Researcher: A glutamate on a helix stands out at this site, beside a patch of hydrophobic strand residues. The target is a CENP-V/GFA domain-containing protein from Herpotrichiellaceae, and the binder is a nanobody.

Target: MEGECLCKAVKVKVNDDNLFGTQRRGHLCHCANCRKVAGGIFGANLTIEEEKVEFPNGKGNIKMYSDPETLSGTPVQRYFCQTCGVPIMSITPLYKGKIILKLGIYPKLPVPEWESFASQRQAWEKPLDGAIQYKTKHNPISTFTWNTHLILSPLSSPRPTTSSASTTIHSLTIDPTGLVVL

Starting nanobody: QVQLQESGGGLVQAGGSLRLSCAASGHTSKISIMGWFRQAPGKEREFVGAIILKFDITSYADSVKDRFTISRDNAKNTVYLEMNNLKPEDTAVYYCAAALRIAGGGILPEEYDYWGQGTQVTVSS

The two are predicted to dock like this:
Amino acid sequence: MEGECLCKAVKVKVNDDNLFGTQRRGHLCHCANCRKVAGGIFGANLTIEEEKVEFPNGKGNIKMYSDPETLSGTPVQRYFCQTCGVPIMSITPLYKGKIILKLGIYPKLPVPEWESFASQRQAWEKPLDGAIQYKTKHNPISTFTWNTHLILSPLSSPRPTTSSASTTIHSLTIDPTGLVVL
Amino acid sequence: QVQLQESGGGLVQAGGSLRLSCAASGHTSKISIMGWFRQAPGKEREFVGAIILKFDITSYADSVKDRFTISRDNAKNTVYLEMNNLKPEDTAVYYCAAALRIAGGGILPEEYDYWGQGTQVTVSS
């Protein structure tokens, strides 16, 4: 898929064939900083491997703002078009080898997988149906071997009769450290 | 394995210009970000600028914005820091660094896997 900033100086190409299938891709963030960056009620994001992203035009028109303090507790570098101010992407140590694309520049958006900082949603908003809800940041388990299903959960023990319970595990709250907290 | 060698440091008058070079050798095709840092005596190492090599996107500390420029020569595996309108407060040891993965835009020293030895820049008034 391809997107462009408001003034069209910056173009972004995403080389991924699995954005619009039956699977969900991307996420919404309700933190105050993401709302400021988007100029809206949430940020719409795609966290994707750096190898899948190209800038066919306008690389020299991208400026960076370093955001050292966020509710996630980690710094975020925010990239935007210097001419029209449109957000392009963010980079954070939480997602090594990946970039966070700001989806407002694309004509079609994938269905989101989760919402982060759901505790900061406005009182009149509703959760997106089918999206996993995190009170704070989503903390990926890419560097840990304990993430498969219910390795820390006794819930799988009392349910020898049932199923994967994968959906139940995915609804578990994970604290900012990446440890499962029940 | 990556080795980094800085060069081009020296003494320069205030208002002058200097170009630092960072030559990379070894497994250079795996480098995602190259950064420049500096450390003045008695101070912590601070971010100067970085380039995301695949995207050719540069970023700079506010203190050097519009005076410093990062460029590269892919054929020589070399990144440059062009420093213009130099001030006495730019006096420091300048370090080149390389990271194998994007992990924070290159502003934090802990994001970098490899470091050069540093080159001294002295700006006299």

Modeller: The complexes are computed models, so every binding outcome is a prediction, not a measurement. Numbering runs sequentially along each chain, without an antibody scheme. That glutamate, the target's Glu50, hydrogen-bonds to the binder's CDR1, CDR2 and CDR3 loops. Changes are always in the binder, and the reference is the best design so far.

Researcher: Would tyrosine in place of Asp56 and leucine in place of Ile102 beat the starting design?

Modeller: Most likely, yes; this becomes the reference. In CDR3, Leu102 keeps backbone hydrogen bonds to the target's Glu50 and Gly97 but loses packing against Ile91 and Ile99. In CDR2, Tyr56 only grazes the target's Lys59, which aspartate rested against. These contacts don't explain the gain.

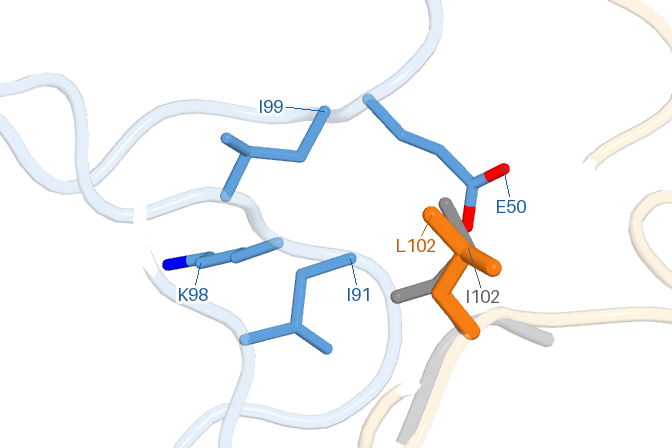
Leucine replacing Ile102 near the target's Glu50, Ile91 and Ile99, with old side chains gray, new ones orange and target residues blue. The close-ups each come from a single predicted structure, whose polar contacts are dashed; some don't hold up in repeat predictions, and the text doesn't count them.

Researcher: How does a variant fare with arginine in place of Ser32, valine in place of Leu102 and serine in place of Gly105?

Modeller: Far worse, by prediction, with no reliable pose. Ser32 in CDR1 and Leu102 both hold the target's Glu50 in the reference. Arginine could be too long there despite its complementary charge, but any of the changes may be responsible.

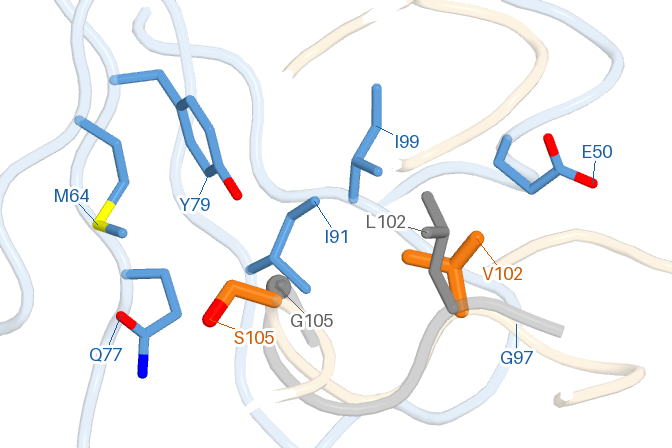
Valine replacing Leu102 and serine replacing Gly105, with the target's Glu50, Gln77 and Tyr79.

Researcher: Would tryptophan in place of Phe55 and phenylalanine in place of Gly104 bind less well?

Modeller: Yes, less well in the model. Trp55 keeps the old ring's contacts with the target's Val53, Phe55 and Ile99, adding Glu50, Lys59, Met89 and a hydrogen bond. Phe104 lies against the target's Thr74, Pro75 and Pro93. Extra contact need not mean better fit.

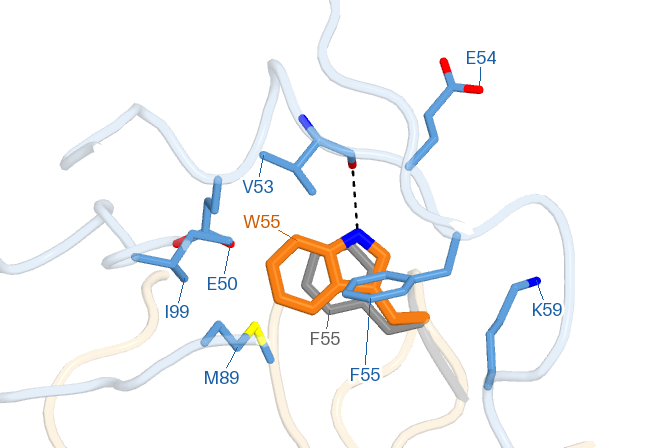
Tryptophan replacing the binder's Phe55, among the target's Val53, Phe55 and Ile99.

Researcher: Would aspartate in place of Gly105 and proline in place of Ile107 beat the reference?

Modeller: Probably not; the variant falls far short, and its placement is uncertain. Gly105 skims the target's Gln77, Tyr79 and Ile91, while Ile107 rests on Met64 and Gln77. A charge there, or a stiffer backbone, might disrupt CDR3.

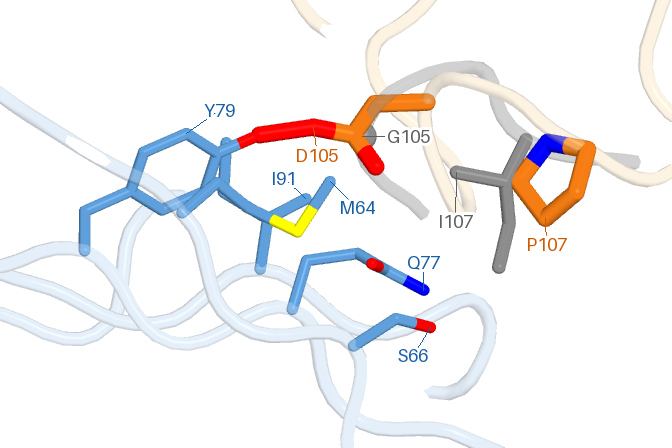
Aspartate replacing Gly105 and proline replacing Ile107, near the target's Met64, Gln77 and Tyr79.

Researcher: What do you expect from valine in place of Lys54 and isoleucine in place of Phe55?

Modeller: Much weaker predicted binding, without a dependable pose. Lys54 hydrogen-bonds to the backbone of the target's Glu51 and Val53, which a valine side chain cannot do. Isoleucine also removes the neighbouring ring, so the cause is unresolved.

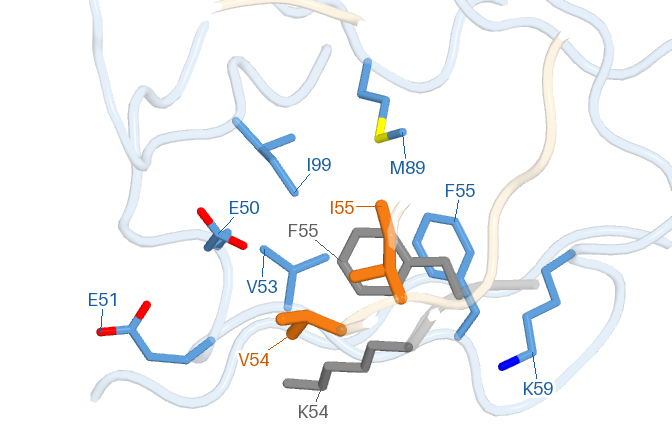
Valine replacing Lys54 and isoleucine replacing Phe55, beside the target's Glu51, Val53 and Phe55.

Researcher: Would leucine in place of Ser59 and tyrosine in place of Ile107 weaken binding?

Modeller: Yes, greatly, the prediction says, and no convincing pose emerges. Both original residues lean on the target's Met64, so enlarging them together may crowd it.

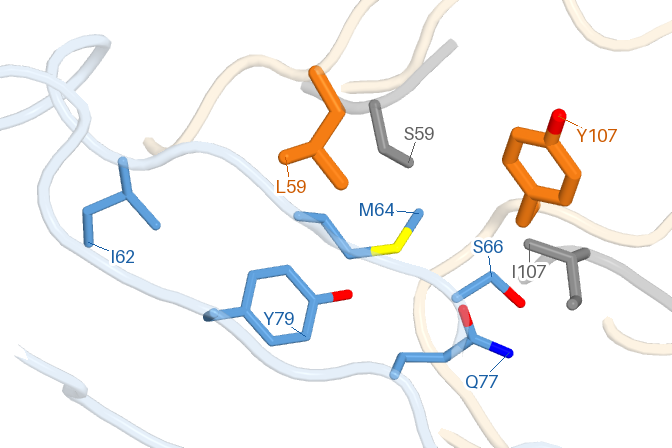
Leucine replacing Ser59 and tyrosine replacing Ile107, around the target's Met64.

Researcher: Would leucine in place of Ile52, isoleucine in place of Phe55 and tryptophan in place of Tyr56 improve on the reference?

Modeller: Probably not; it would fall short. Leu52 loosens contact with the target's Tyr79, and Ile55 trades Val53 and Ile99 for Met89. Trp56 settles against the target's Lys59, but the binder's Lys54 loses its bonds to the target backbone, a plausible cost.

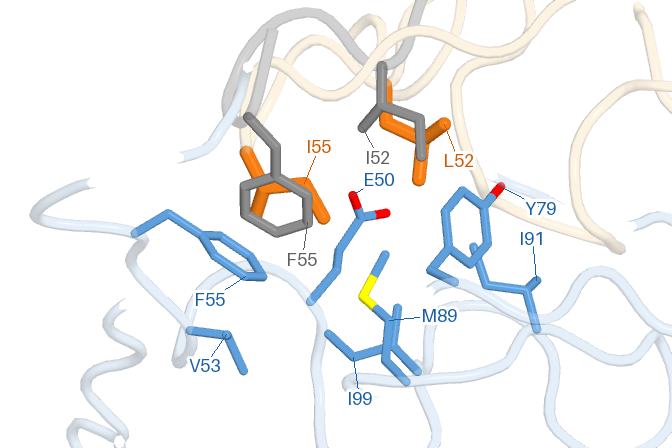
Leucine replacing Ile52 and isoleucine replacing Phe55, near the target's Phe55, Tyr79 and Met89.

Researcher: How does serine in place of both Leu102 and Ala103 compare?

Modeller: It is predicted to fare far worse. Ser102 still hydrogen-bonds to the target's Glu50 and Gly97 but no longer packs against Glu50. Ser103 meets the target's Lys96 as alanine does. I suspect the loss of leucine's hydrophobic bulk.

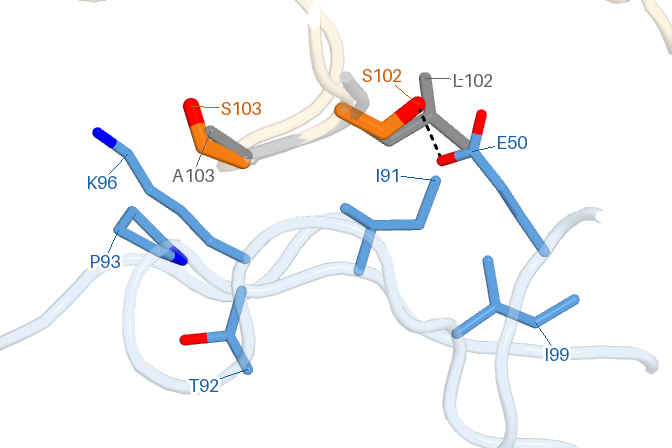
Serines replacing Leu102 and Ala103, with the target's Glu50, Ile91 and Lys96.

Researcher: Would histidine in place of both Leu102 and Gly104 bind less well?

Modeller: Yes, far less well in the prediction, which gives no trustworthy pose. Polar rings may fit poorly where leucine meets the target's Glu50 and glycine brushes Gln77 and Pro93.

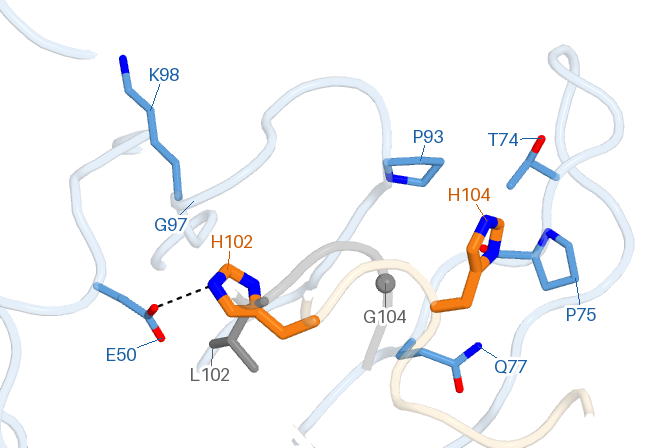
Histidines replacing Leu102 and Gly104, near the target's Glu50, Gln77 and Pro93.

Researcher: Would proline in place of Lys54 and serine in place of Thr58 come out ahead?

Modeller: Probably not; it would trail the reference. Pro54 makes no stable contact, giving up lysine's bonds to the target backbone. Position 58 just grazes the target's Ile62 either way, so losing lysine seems the likelier cause.

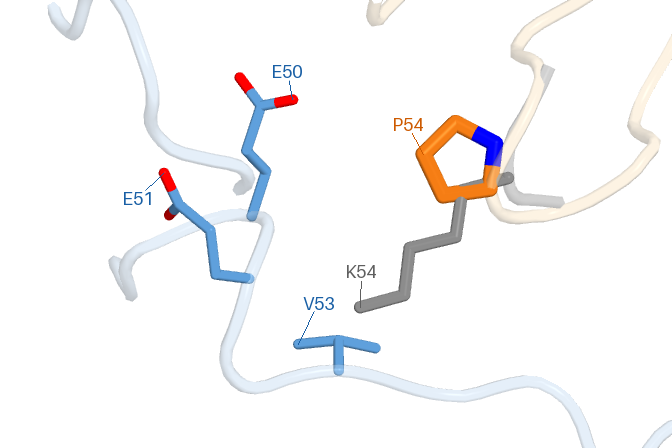
Proline replacing Lys54, opposite the target's Glu50, Glu51 and Val53.

Researcher: How about alanine in place of Phe55 and serine in place of Ala103?

Modeller: It fares better in the model, and both changes carry forward. Ala55 retains only the target's Phe55, which the binder's Lys54 now also contacts, while Ile57 loses it. Lys54 gives up its bond to the target's Glu51, and Ser103 stays against Lys96. A smaller residue at 55 may let CDR2 settle, though neither change is isolated.

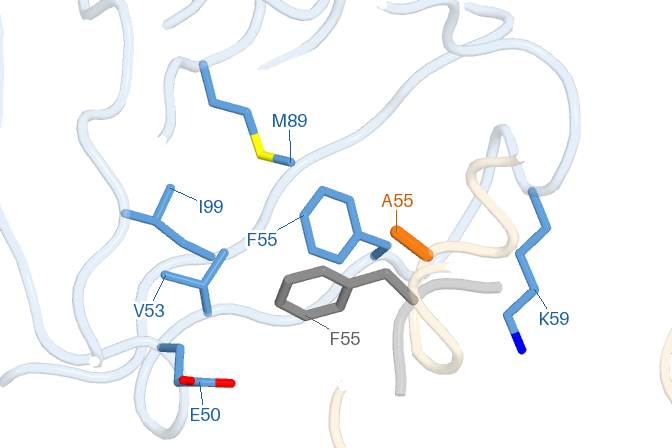
Alanine replacing the binder's Phe55, facing the target's Val53, Phe55 and Ile99.

Researcher: Would phenylalanine in place of Ala55, methionine in place of Ser59 and lysine in place of Arg101 bind less well?

Modeller: Yes, much less well, by prediction. The ring regains the target's Val53 and Ile99, Met59 adds Tyr79, and Lys101 forms a salt bridge with Glu51. However, the binder's Lys54 loses the target's Phe55 and shifts a hydrogen bond from Glu50 to Glu51. Added bulk may unsettle CDR2.

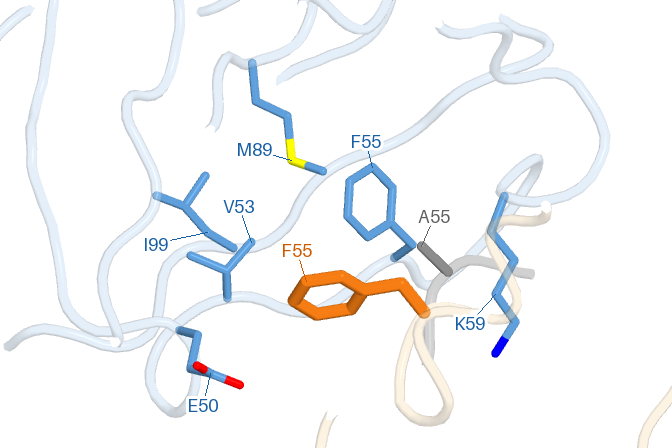
Phenylalanine replacing Ala55, near the target's Val53, Phe55 and Ile99.

Researcher: Would aspartate in place of Tyr56, serine in place of Ile57 and tyrosine in place of Ile107 beat the reference?

Modeller: Probably not; it would fall behind. Asp56 and Ser57 hydrogen-bond to the target's backbone at Gly60 and Ile62, and Tyr107 lies on Met64 and Ser66. Serine offers less hydrophobic surface to the target's Ile62 and Tyr79, which may outweigh those contacts.

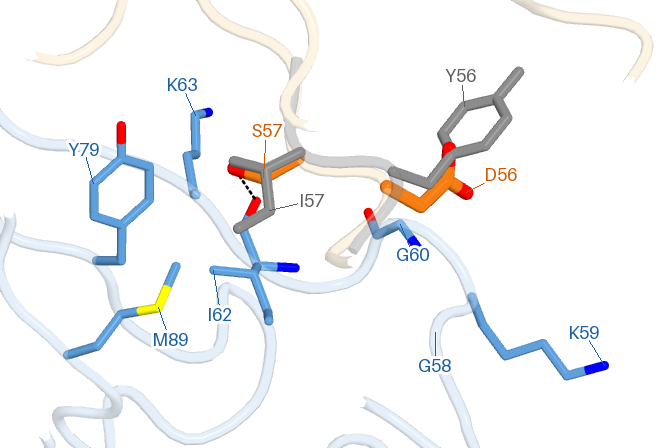
Aspartate replacing Tyr56 and serine replacing Ile57, with the target's Gly60, Ile62 and Tyr79.

Researcher: How does tyrosine in place of Ile57 fare, together with lysine in place of Arg101?

Modeller: Far worse, according to the model. Tyr57 keeps the target's Ile62 and Tyr79 and extends to Lys63 and Met64, while the binder's Ser59 loses Met64. Lys101 touches only the target's Gly97, as arginine does. The hydroxyl might steer the ring into an awkward position.

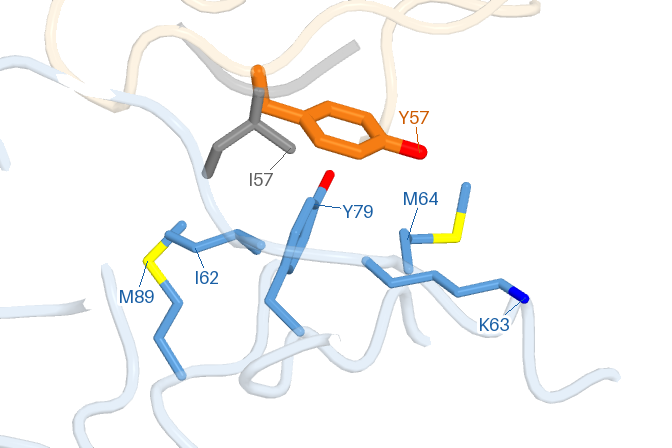
Tyrosine replacing Ile57, beside the target's Ile62, Lys63, Met64 and Tyr79.

Researcher: Would phenylalanine in place of Ser103 and arginine in place of Gly105 weaken binding?

Modeller: Yes, sharply in the prediction, with no settled pose. Ser103 sits against the target's Lys96, and Gly105 skims Met64, Gln77 and Tyr79. There may be too little room for large side chains.

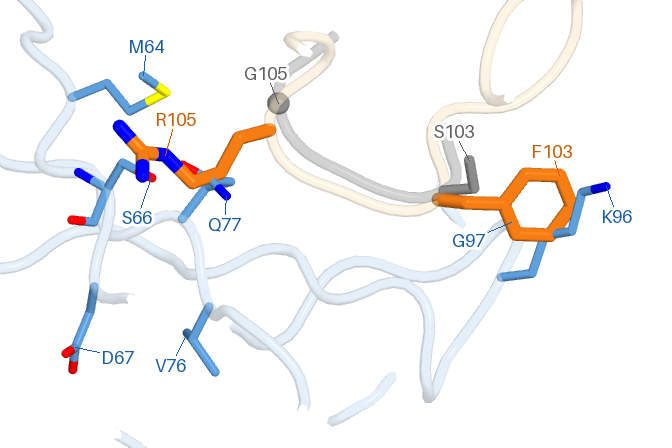
Phenylalanine replacing Ser103 and arginine replacing Gly105, overlaid on the reference pose near the target's Gln77 and Lys96.

Researcher: Would phenylalanine in place of Ile57, lysine in place of Arg101 and asparagine in place of Gly104 beat the reference?

Modeller: Most likely, yes, and all three carry forward. Phe57 adds the target's Phe55 and Met89 to Ile62 and Tyr79, a hydrophobic patch that should suit a ring without a hydroxyl. Lys101 forms a salt bridge with the target's Glu51. Asn104 hydrogen-bonds to the target's Gln77 and meets Pro75 and Pro93, while Ser103 gains a backbone bond to Thr92. Credit can't be divided, and Lys101 also appears in losing variants.

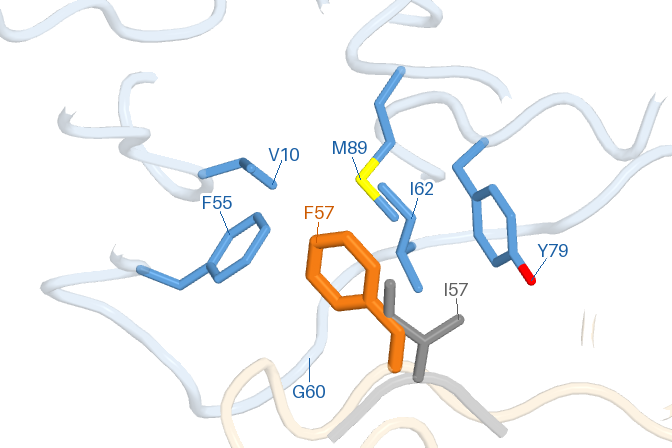
Phenylalanine replacing Ile57, among the target's Phe55, Ile62, Tyr79 and Met89.

Researcher: What is the outlook for valine in place of both Ile52 and Ala55, with proline in place of Ser103?

Modeller: Far poorer predicted binding, and an unresolved pose. Valine may fall short of the target's Tyr79 at position 52 or crowd its Phe55 at 55. Proline lacks a backbone NH and could disturb the bond to the target's Thr92.

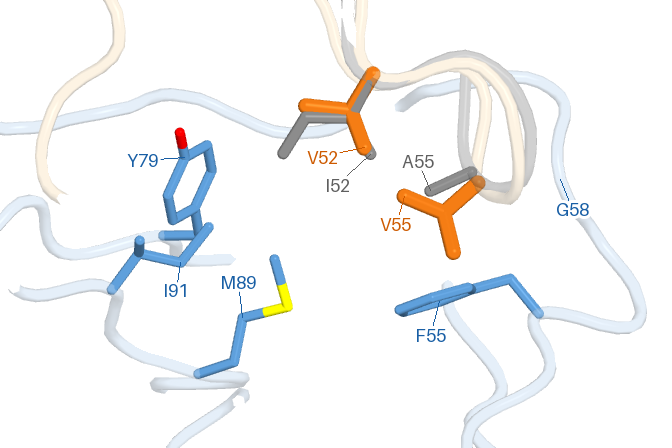
Valines replacing Ile52 and Ala55, overlaid on the reference pose near the target's Phe55 and Tyr79.

Researcher: Would glycine in place of Ser59 and alanine in place of Ser103 bind less well?

Modeller: Yes, far less well by prediction, with no secure pose. Glycine removes the side chain resting on the target's Met64. Alanine could in principle keep the backbone bond to Thr92 and is tolerated in earlier references, so I tentatively suspect glycine.

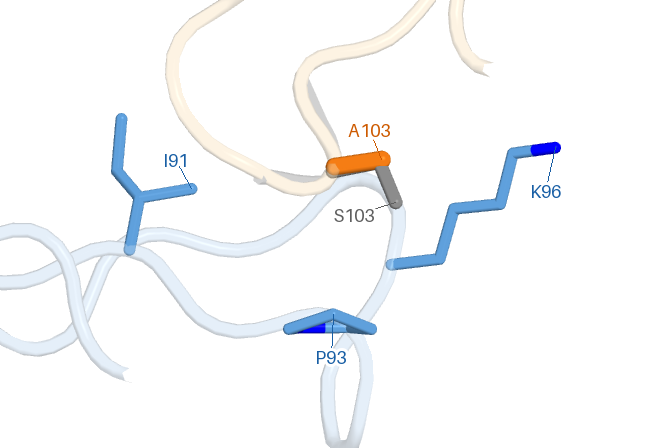
Alanine replacing Ser103, overlaid on the reference pose beside the target's Ile91, Pro93 and Lys96.

Researcher: Which design is best overall?

Modeller: The one carrying Ala55, Tyr56, Phe57, Lys101, Leu102, Ser103 and Asn104. It is predicted to bind far better than the start, with moderate confidence in the interface.

Final nanobody: QVQLQESGGGLVQAGGSLRLSCAASGHTSKISIMGWFRQAPGKEREFVGAIILKAYFTSYADSVKDRFTISRDNAKNTVYLEMNNLKPEDTAVYYCAAALKLSNGGILPEEYDYWGQGTQVTVSS

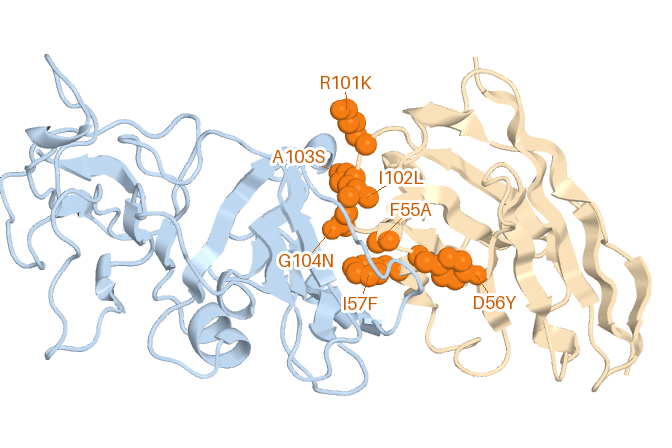
The final complex, target pale blue and binder pale orange, with side chains that differ from the start as orange spheres.

Researcher: What does this target want from a binder?

Modeller: The predictions favor surrounding the target's Glu50 with the binder's Ser32, Lys54 and Leu102: a small polar group, a long donor reaching the target backbone, and an aliphatic side chain. Over the target's hydrophobic patch, they favor Ile52 and Phe57, with small Ala55 nearby, Tyr56 against the target's Lys59 and Ser59 against its Met64. In CDR3 they favor Lys101 facing the target's Glu51, a small residue at 103, and an amide at 104 facing its Gln77.

They discourage losing Lys54 or Gly105, polar residues at 57 or 102, bulk at 55, 59 or 103, and glycine at 59. Every variant combines changes, so these preferences are inferences, and added contacts alone don't signal stronger predicted binding.